Interviewer: The target is an abortive infection protein-like C-terminal domain-containing protein from Streptomyces.

Target sequence: MDETLHATYDKAVDAGASKAETAVDHLRAAFSEAYGIKPDPSAAYSRAVKAVEAVANPLFLPNAPEPTLGKVRDHLDQGRHKYEMVISDKTGAPADIDAVVARISLLWHGQRDRHEGGSTSAPVTQEVAETAVDTAAILVHWISSGSIRKK

Starting binder: GEEELREFRRSVRKRLRGFQLVAAVFVVTLKGVTGKKSKKKIVAELKEFIKELKEFIKRVKKENDKGDEVVEELLEDLKELLEDLEDLVEKSE

The two are predicted to dock like this:
Amino acid sequence: MDETLHATYDKAVDAGASKAETAVDHLRAAFSEAYGIKPDPSAAYSRAVKAVEAVANPLFLPNAPEPTLGKVRDHLDQGRHKYEMVISDKTGAPADIDAVVARISLLWHGQRDRHEGGSTSAPVTQEVAETAVDTAAILVHWISSGSIRKK
Amino acid sequence: GEEELREFRRSVRKRLRGFQLVAAVFVVTLKGVTGKKSKKKIVAELKEFIKELKEFIKRVKKENDKGDEVVEELLEDLKELLEDLEDLVEKSE
């Protein structure tokens, strides 16, 4: 029985939602960098990742000293069985978090490539930045609204 | 030509989706906020977002000088979103 772990997670979801002002600041900045008068696609991408980290890091990695979206991805990927979505799958059961892990992986891959560099690293295009901002908005929304539950 | 109009429609539609997604985050965030300081900061960010939306609407109206029907429908959606966000500011202040 893990009722205590569920209660701790629920409190973390509530606390994360109330501390989402940092995520909102990053997300609005990311939006402006992608769609503003002087776009900066790299900055937009970086801010989009930071927006997701702002809500995801404290929720999923509350005790990590140096949390990153990559560590969130690893945690969720290894612990898929511990989580579910509020929305139902085709069988009527709560859906798994595959869509969450996939979107986080997508964002982190692009951030890691830029961070680590290399001759094959491509610059962030406008289309990539727009996709990153949209993806981040969806993730911030899901995380902030309690759409991801711990079993 | 037709290709340029297709690109214009697509661009406006893509931006509307972006505005809608970020607006949904503001709605959820303001519903969950419990501190007056945090609420003020989120409302300030929302006001900046509204300024961006207003500027985009103005730009689309100027570029749609021929009155393309698809773009006019997208403008209506943008204006409805703007009204909703302005109401959210009013209720949150």
């Amino acid at each position: 029985m893990d009722e205590t772990l569920h209660a701790t997670y629920d409190k973390a979801v509530d606390a994360g939602a109330s501390k989402a002002e940092t995520a909102v600041d990053h997300l609005r900045a990311a939006f402006s960098e992608a769609y503003g008068i002087k776009p900066d696609p790299s900055a937009a991408y970086s801010r989009a990742v930071k927006a997701v980290e702002a809500v995801a890091n404290p929720l999923f990695l509350p005790n990590a000293p140096e949390p990153t979206l990559g560590k969130v991805r690893d945690h969720l990927d290894q612990g898929r069985h511990k989580y579910e979505m509020v929305i139902s799958d085709k069988t009527g059961a709560p859906a798994d978090i595959d869509a969450v892990v996939a979107r986080i992986s997508l964002l982190w891959h692009g951030q890691r490539d830029r961070h680590e560099g290399g001759s094959t690293s491509a610059p962030v295009t406008q289309e990539v930045a727009e996709t990153a901002v949209d993806t981040a908005a969806i993730l911030v929304h899901w995380i902030s609204s309690g759409s991801i539950r711990k079993k | 030509g037709e290709e340029e109009l297709r690109e214009f429609r697509r661009s406006v539609r893509k931006r509307l989706r972006g505005f809608q997604l970020v607006a949904a985050v503001f709605v959820v965030t303001l519903k969950g906020v419990t501190g007056k300081k945090s609420k003020k900061k989120i409302v300030a960010e929302l006001k900046e977002f509204i300024k961006e939306l207003k500027e985009f609407i103005k730009r689309v109206k100027k570029e749609n000088d021929k009155g393309d029907e698809v773009v006019e429908e997208l403008l209506e959606d943008l204006k409805e979103l703007l009204e909703d966000l302005e109401d959210l500011v009013e209720k949150s202040e």

Designer: Every structure and binding outcome here is predicted, not measured.

Interviewer: The first candidate is S11N, in the binder's first helix. What does the serine touch?

Designer: It has no consistent contact with the target. Predicted binding is essentially unchanged, and asparagine finds no partner either, so the starting design remains the baseline.

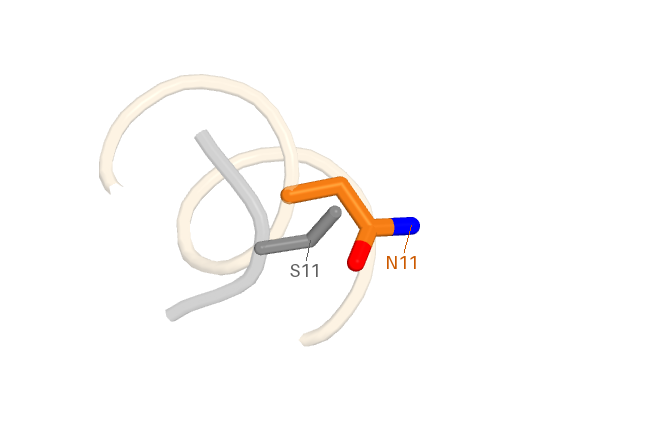
S11N, with no target residue near enough to draw; in the close-ups, old side chains are gray, new ones orange and target residues blue. Only one of the repeated predictions is pictured each time, with dashes for its possible hydrogen bonds; the text follows the consensus of the predictions, so the two can differ.

Interviewer: What about A24P, in the same helix?

Designer: The alanine grazes the target's H141. With proline, the modelled interaction gets much stronger, and this becomes the baseline. Proline only brushes H141 too, so the contacts don't explain the gain. It often bends a helix and might adjust how its neighbors meet the target, but that is speculation.

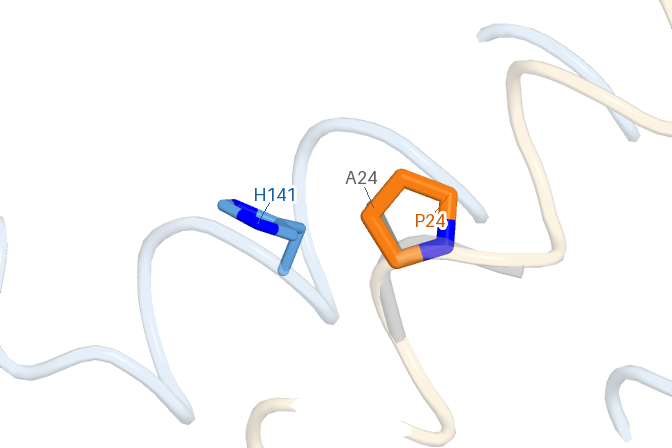
A24P beside the target's H141.

Interviewer: And R15W together with F26R?

Designer: Both are in the first helix. R15 lies against the target's Y35 and hydrogen-bonds to its backbone, while F26 rests on the target's V24. The pair is predicted to impair binding severely and is dropped. No reliable bound arrangement emerges. Tryptophan may fit poorly, or arginine may bring charge to a hydrophobic contact, but the effects can't be separated.

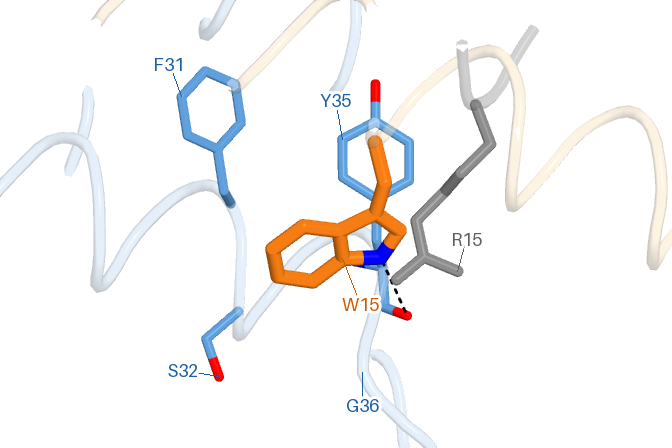
R15W with the target's F31, S32, Y35 and G36.

Interviewer: How does V25F fare?

Designer: This first-helix valine nestles among the target's L27, V140 and H141. The modelled interaction gets far weaker, so valine stays. The binder can no longer be placed with confidence. Phenylalanine is hydrophobic too, but its ring probably needs more room than this pocket offers.

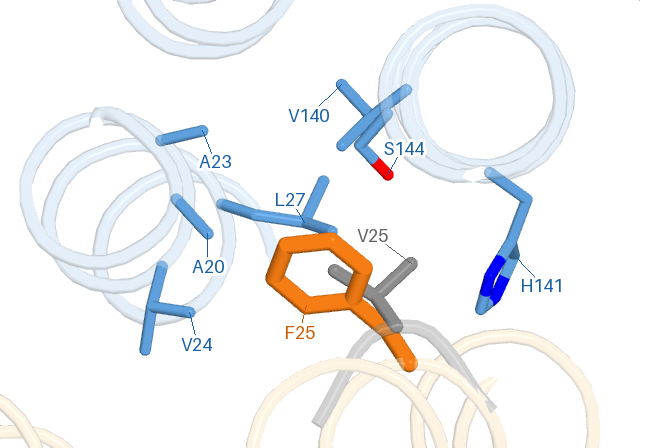
V25F among target residues including L27, V140 and H141.

Interviewer: What happens with I42T, in the second helix?

Designer: I42 leans against the target's E21. Threonine is predicted to impair binding sharply and isn't kept. There is no trustworthy complex to inspect, but a smaller, more polar side chain may lose packing against the glutamate's carbon chain or within the binder itself.

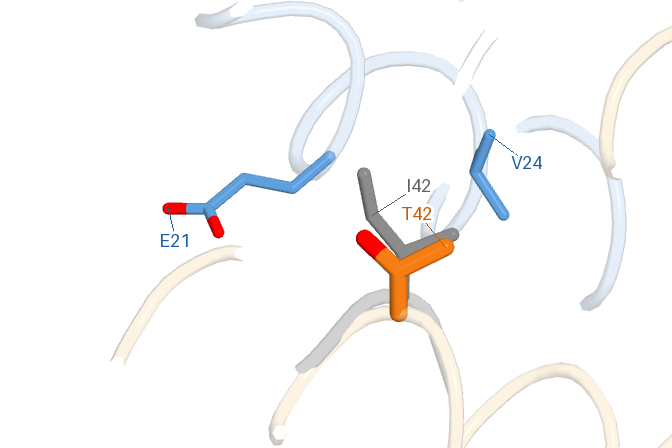
I42T near the target's E21 and V24.

Interviewer: Then K41S with F49Y, also in the second helix?

Designer: K41 touches the target's E21, and F49 sits against its R28 and F31. Here the modelled interaction gets much weaker, and the baseline stands. The binding geometry becomes uncertain. Serine removes a positive charge near a glutamate, while tyrosine adds a hydroxyl that may be awkward to bury. Either or both could be responsible.

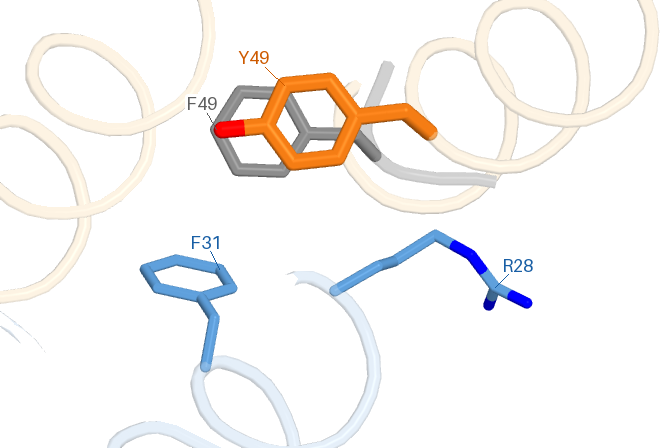
F49Y beside the target's R28 and F31.

Interviewer: What does T34P do?

Designer: T34, in the loop after the first helix, just skims the target's A17. Predicted binding holds about level, and threonine stays. Proline makes the same faint contact, suggesting that this loop position tolerates a stiffer backbone without benefiting from it.

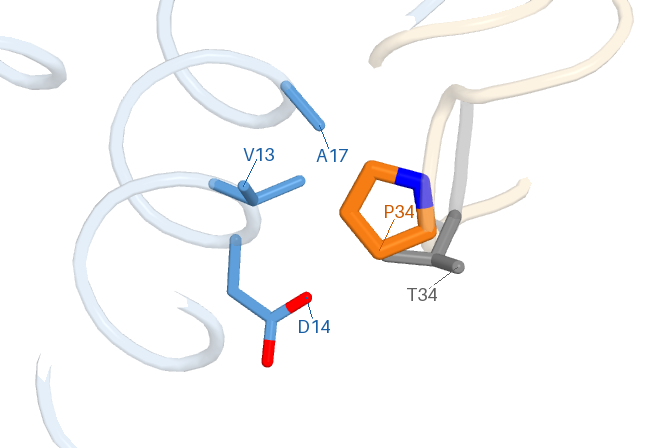
T34P near the target's V13, D14 and A17.

Interviewer: Suppose P24A is combined with E45D?

Designer: P24 brushes the target's H141. E45, in the second helix, contacts the target's V24, D25 and R28, forming a salt bridge with R28 while sitting near the like charge of D25. This candidate is predicted to impair binding and is set aside.

The alanine still grazes H141. The shorter aspartate keeps the salt bridge and the nearby like charge but loses V24. The binder's E48 also loses its contact with R28, and its E52 no longer forms a salt bridge there. Undoing the proline plausibly costs something, given its earlier effect, so the aspartate's share is unclear.

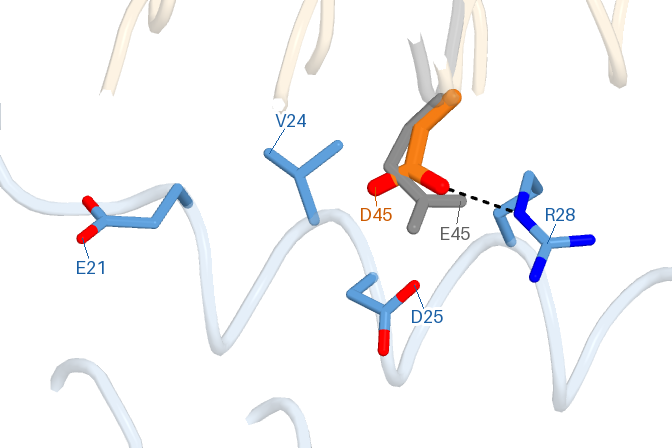
E45D with the target's E21, V24, D25 and R28.

Interviewer: What about R15H alone?

Designer: The arginine has that contact with the target's Y35 and the hydrogen bond to its backbone. Histidine is predicted to improve binding greatly, giving a new baseline. It preserves both interactions, while the salt bridge from the binder's E52 to the target's R28 disappears. The contacts offer no clear explanation. Perhaps a compact ring holds the same interactions with less flexibility to give up than arginine.

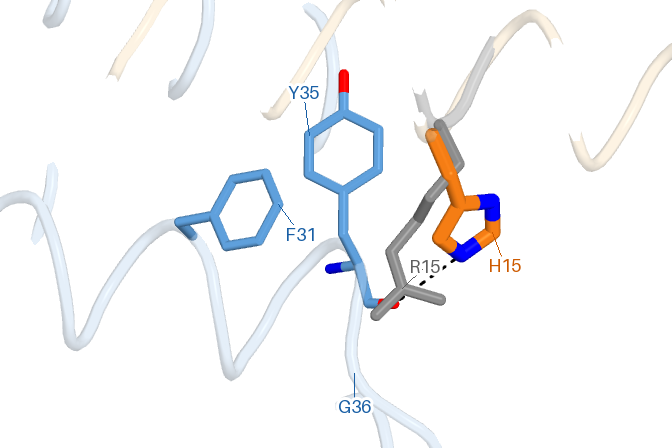
R15H beside the target's F31, Y35 and G36.

Interviewer: Now S11N returns, with G18A. Where do those residues stand?

Designer: S11 still has no regular partner, and G18, in the first helix, only lightly meets the target's F31 and Y35. The modelled interaction gets stronger, and both mutations join the baseline.

N11 stays out of contact, but A18 now fits against both aromatic rings. The binder's K14 also picks up Y35, while its V22 loses F31 and its V25 loses the target's A137. Since S11N alone made little difference earlier, alanine is the likely contributor. Its methyl group may fill a small gap, and it favors a helix more than glycine does.

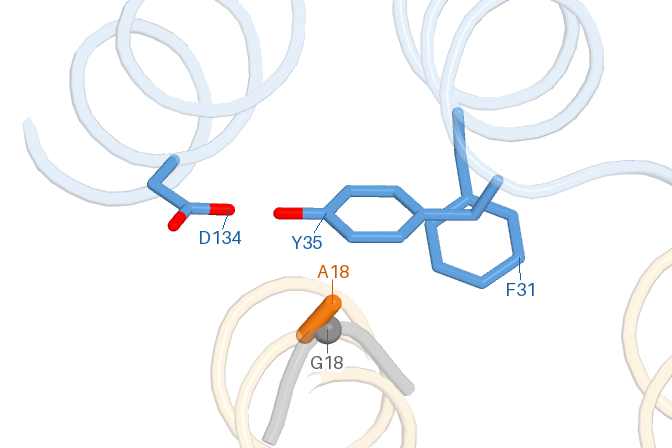
G18A with the target's F31, Y35 and D134.

Interviewer: How about S38R?

Designer: This second-helix serine hydrogen-bonds to the target's E21. The modelled interaction is about as strong as before, so serine is retained. Arginine forms a salt bridge with E21 and lies against both it and the target's S18. Replacing one polar interaction with another may be an even trade.

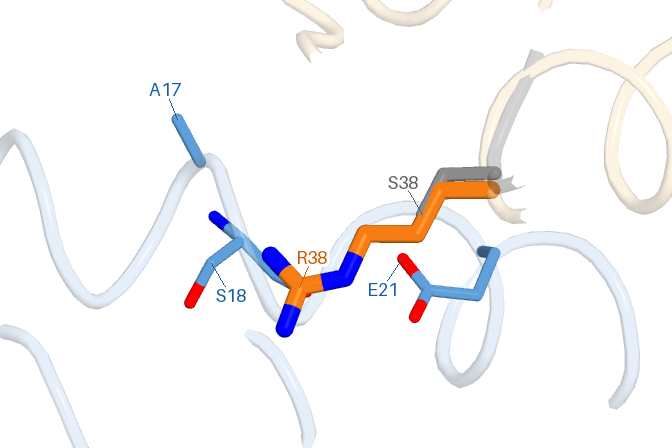
S38R near the target's A17, S18 and E21.

Interviewer: And V33T, in the loop?

Designer: V33 makes no lasting contact with the target. The mutation leaves predicted binding much the same and isn't carried forward. The similarly sized threonine just reaches the target's A20, probably too lightly to matter.

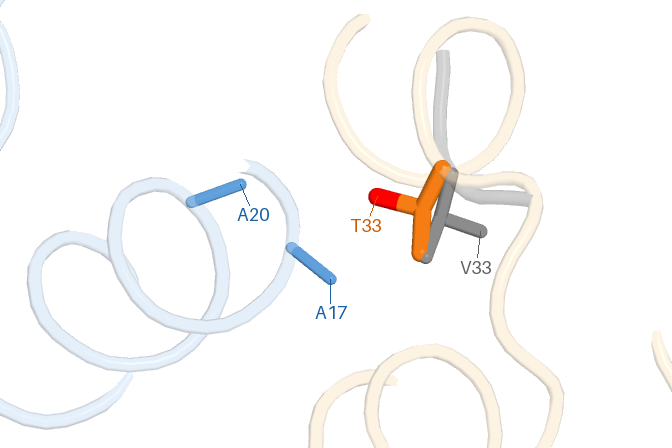
V33T near the target's A17 and A20.

Interviewer: What comes of A18F?

Designer: A18 is tucked against the target's F31 and Y35. Phenylalanine makes the modelled interaction far weaker, so alanine remains. No dependable docking is found. A space that suits a methyl group is probably too tight for an aromatic ring.

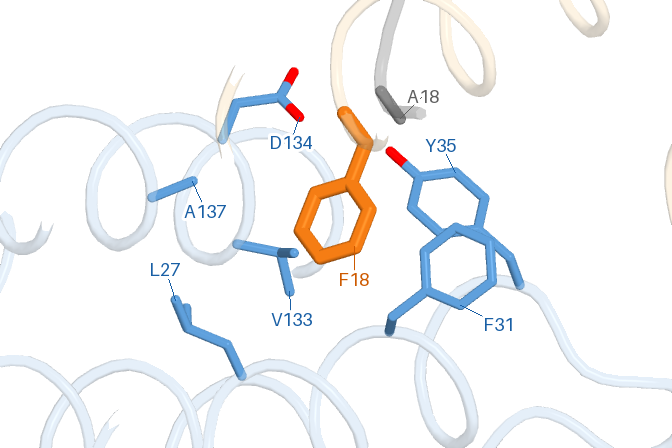
A18F among target residues including F31, Y35 and D134.

Interviewer: And A18Q paired with S38N?

Designer: A18 has those same aromatic neighbors, and S38 has its hydrogen bond to the target's E21. Together the mutations are predicted to impair binding heavily, and neither is kept. The binder's placement is again unreliable. Crowding by glutamine would fit the phenylalanine result, especially as position 38 tolerated arginine, but asparagine isn't tested alone and could contribute.

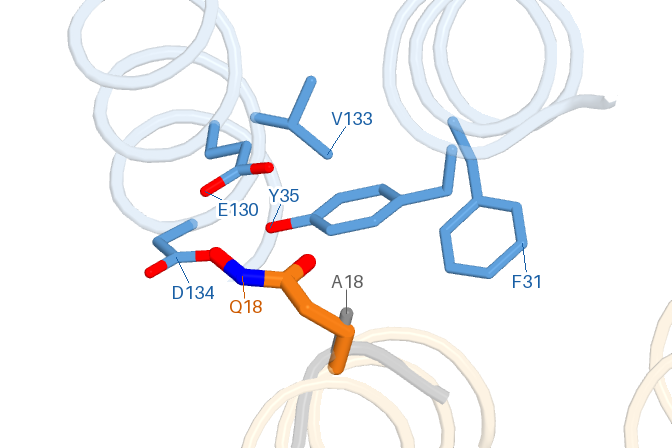
A18Q among target residues including F31, Y35 and E130.

Interviewer: What about E83D, in the third helix?

Designer: E83 doesn't engage the target. Predicted binding hardly shifts, and the baseline is unchanged. Aspartate keeps the charge and likewise makes no steady contact, so little effect is unsurprising.

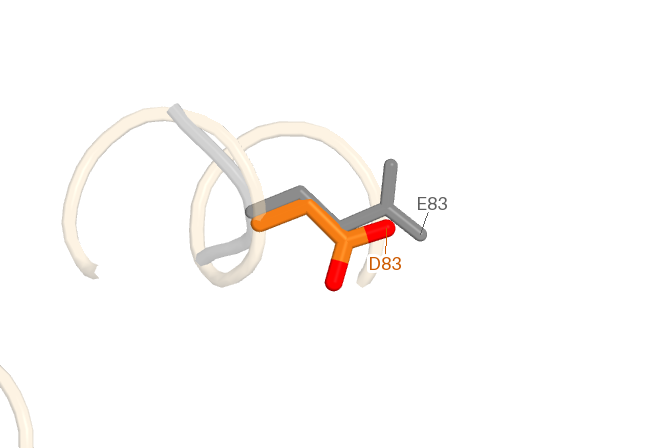
E83D, with no target residue near enough to draw.

Interviewer: Which design comes out best overall?

Designer: The one carrying S11N, R15H, G18A and A24P. It has a confidently modelled interface and is predicted to bind far better than the start.

Its sequence is: GEEELREFRRNVRKHLRAFQLVAPVFVVTLKGVTGKKSKKKIVAELKEFIKELKEFIKRVKKENDKGDEVVEELLEDLKELLEDLEDLVEKSE

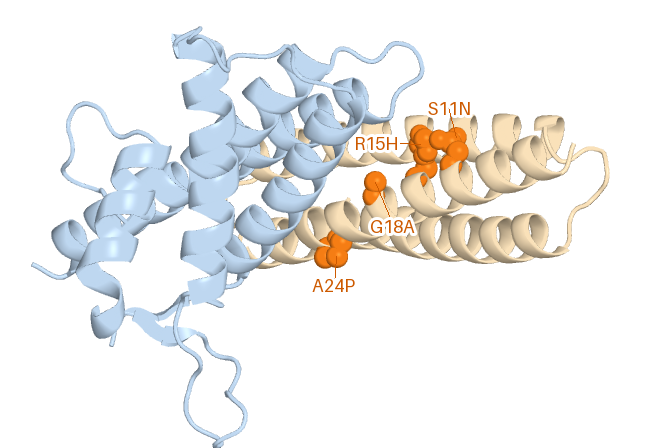
The whole final complex, with the target pale blue, the binder pale orange and side chains that differ from the start as orange spheres.

Interviewer: So what does this target want from a binder?

Designer: The predictions favor a closely fitted, largely hydrophobic first helix. That means alanine at 18 against the target's F31 and Y35, valine at 25 among its L27, V140 and H141, histidine at 15 by its Y35, and proline at 24 by its H141. The benefits of the histidine and proline remain unexplained. The binder's F19, L21, V22, F26, V28 and T29 extend this surface, and its K14 forms a salt bridge with the target's E130.

On the second helix, the favored design sets I42, a positive K41 and a hydrogen-bonding S38 against the target's E21. The binder's negative E45 pairs with the target's R28, and its aromatic F49 meets R28 and F31. Support for the particular side chains at 26, 41, 45 and 49 is less certain, since they change only in pairs.

The predictions argue against bulky side chains at 18 and 25, and against trading the hydrophobic isoleucine at 42 for a small polar residue. The mutations tried at 11, 33, 34 and 83 offer little on their own, and even a new salt bridge at 38 brings no clear predicted gain.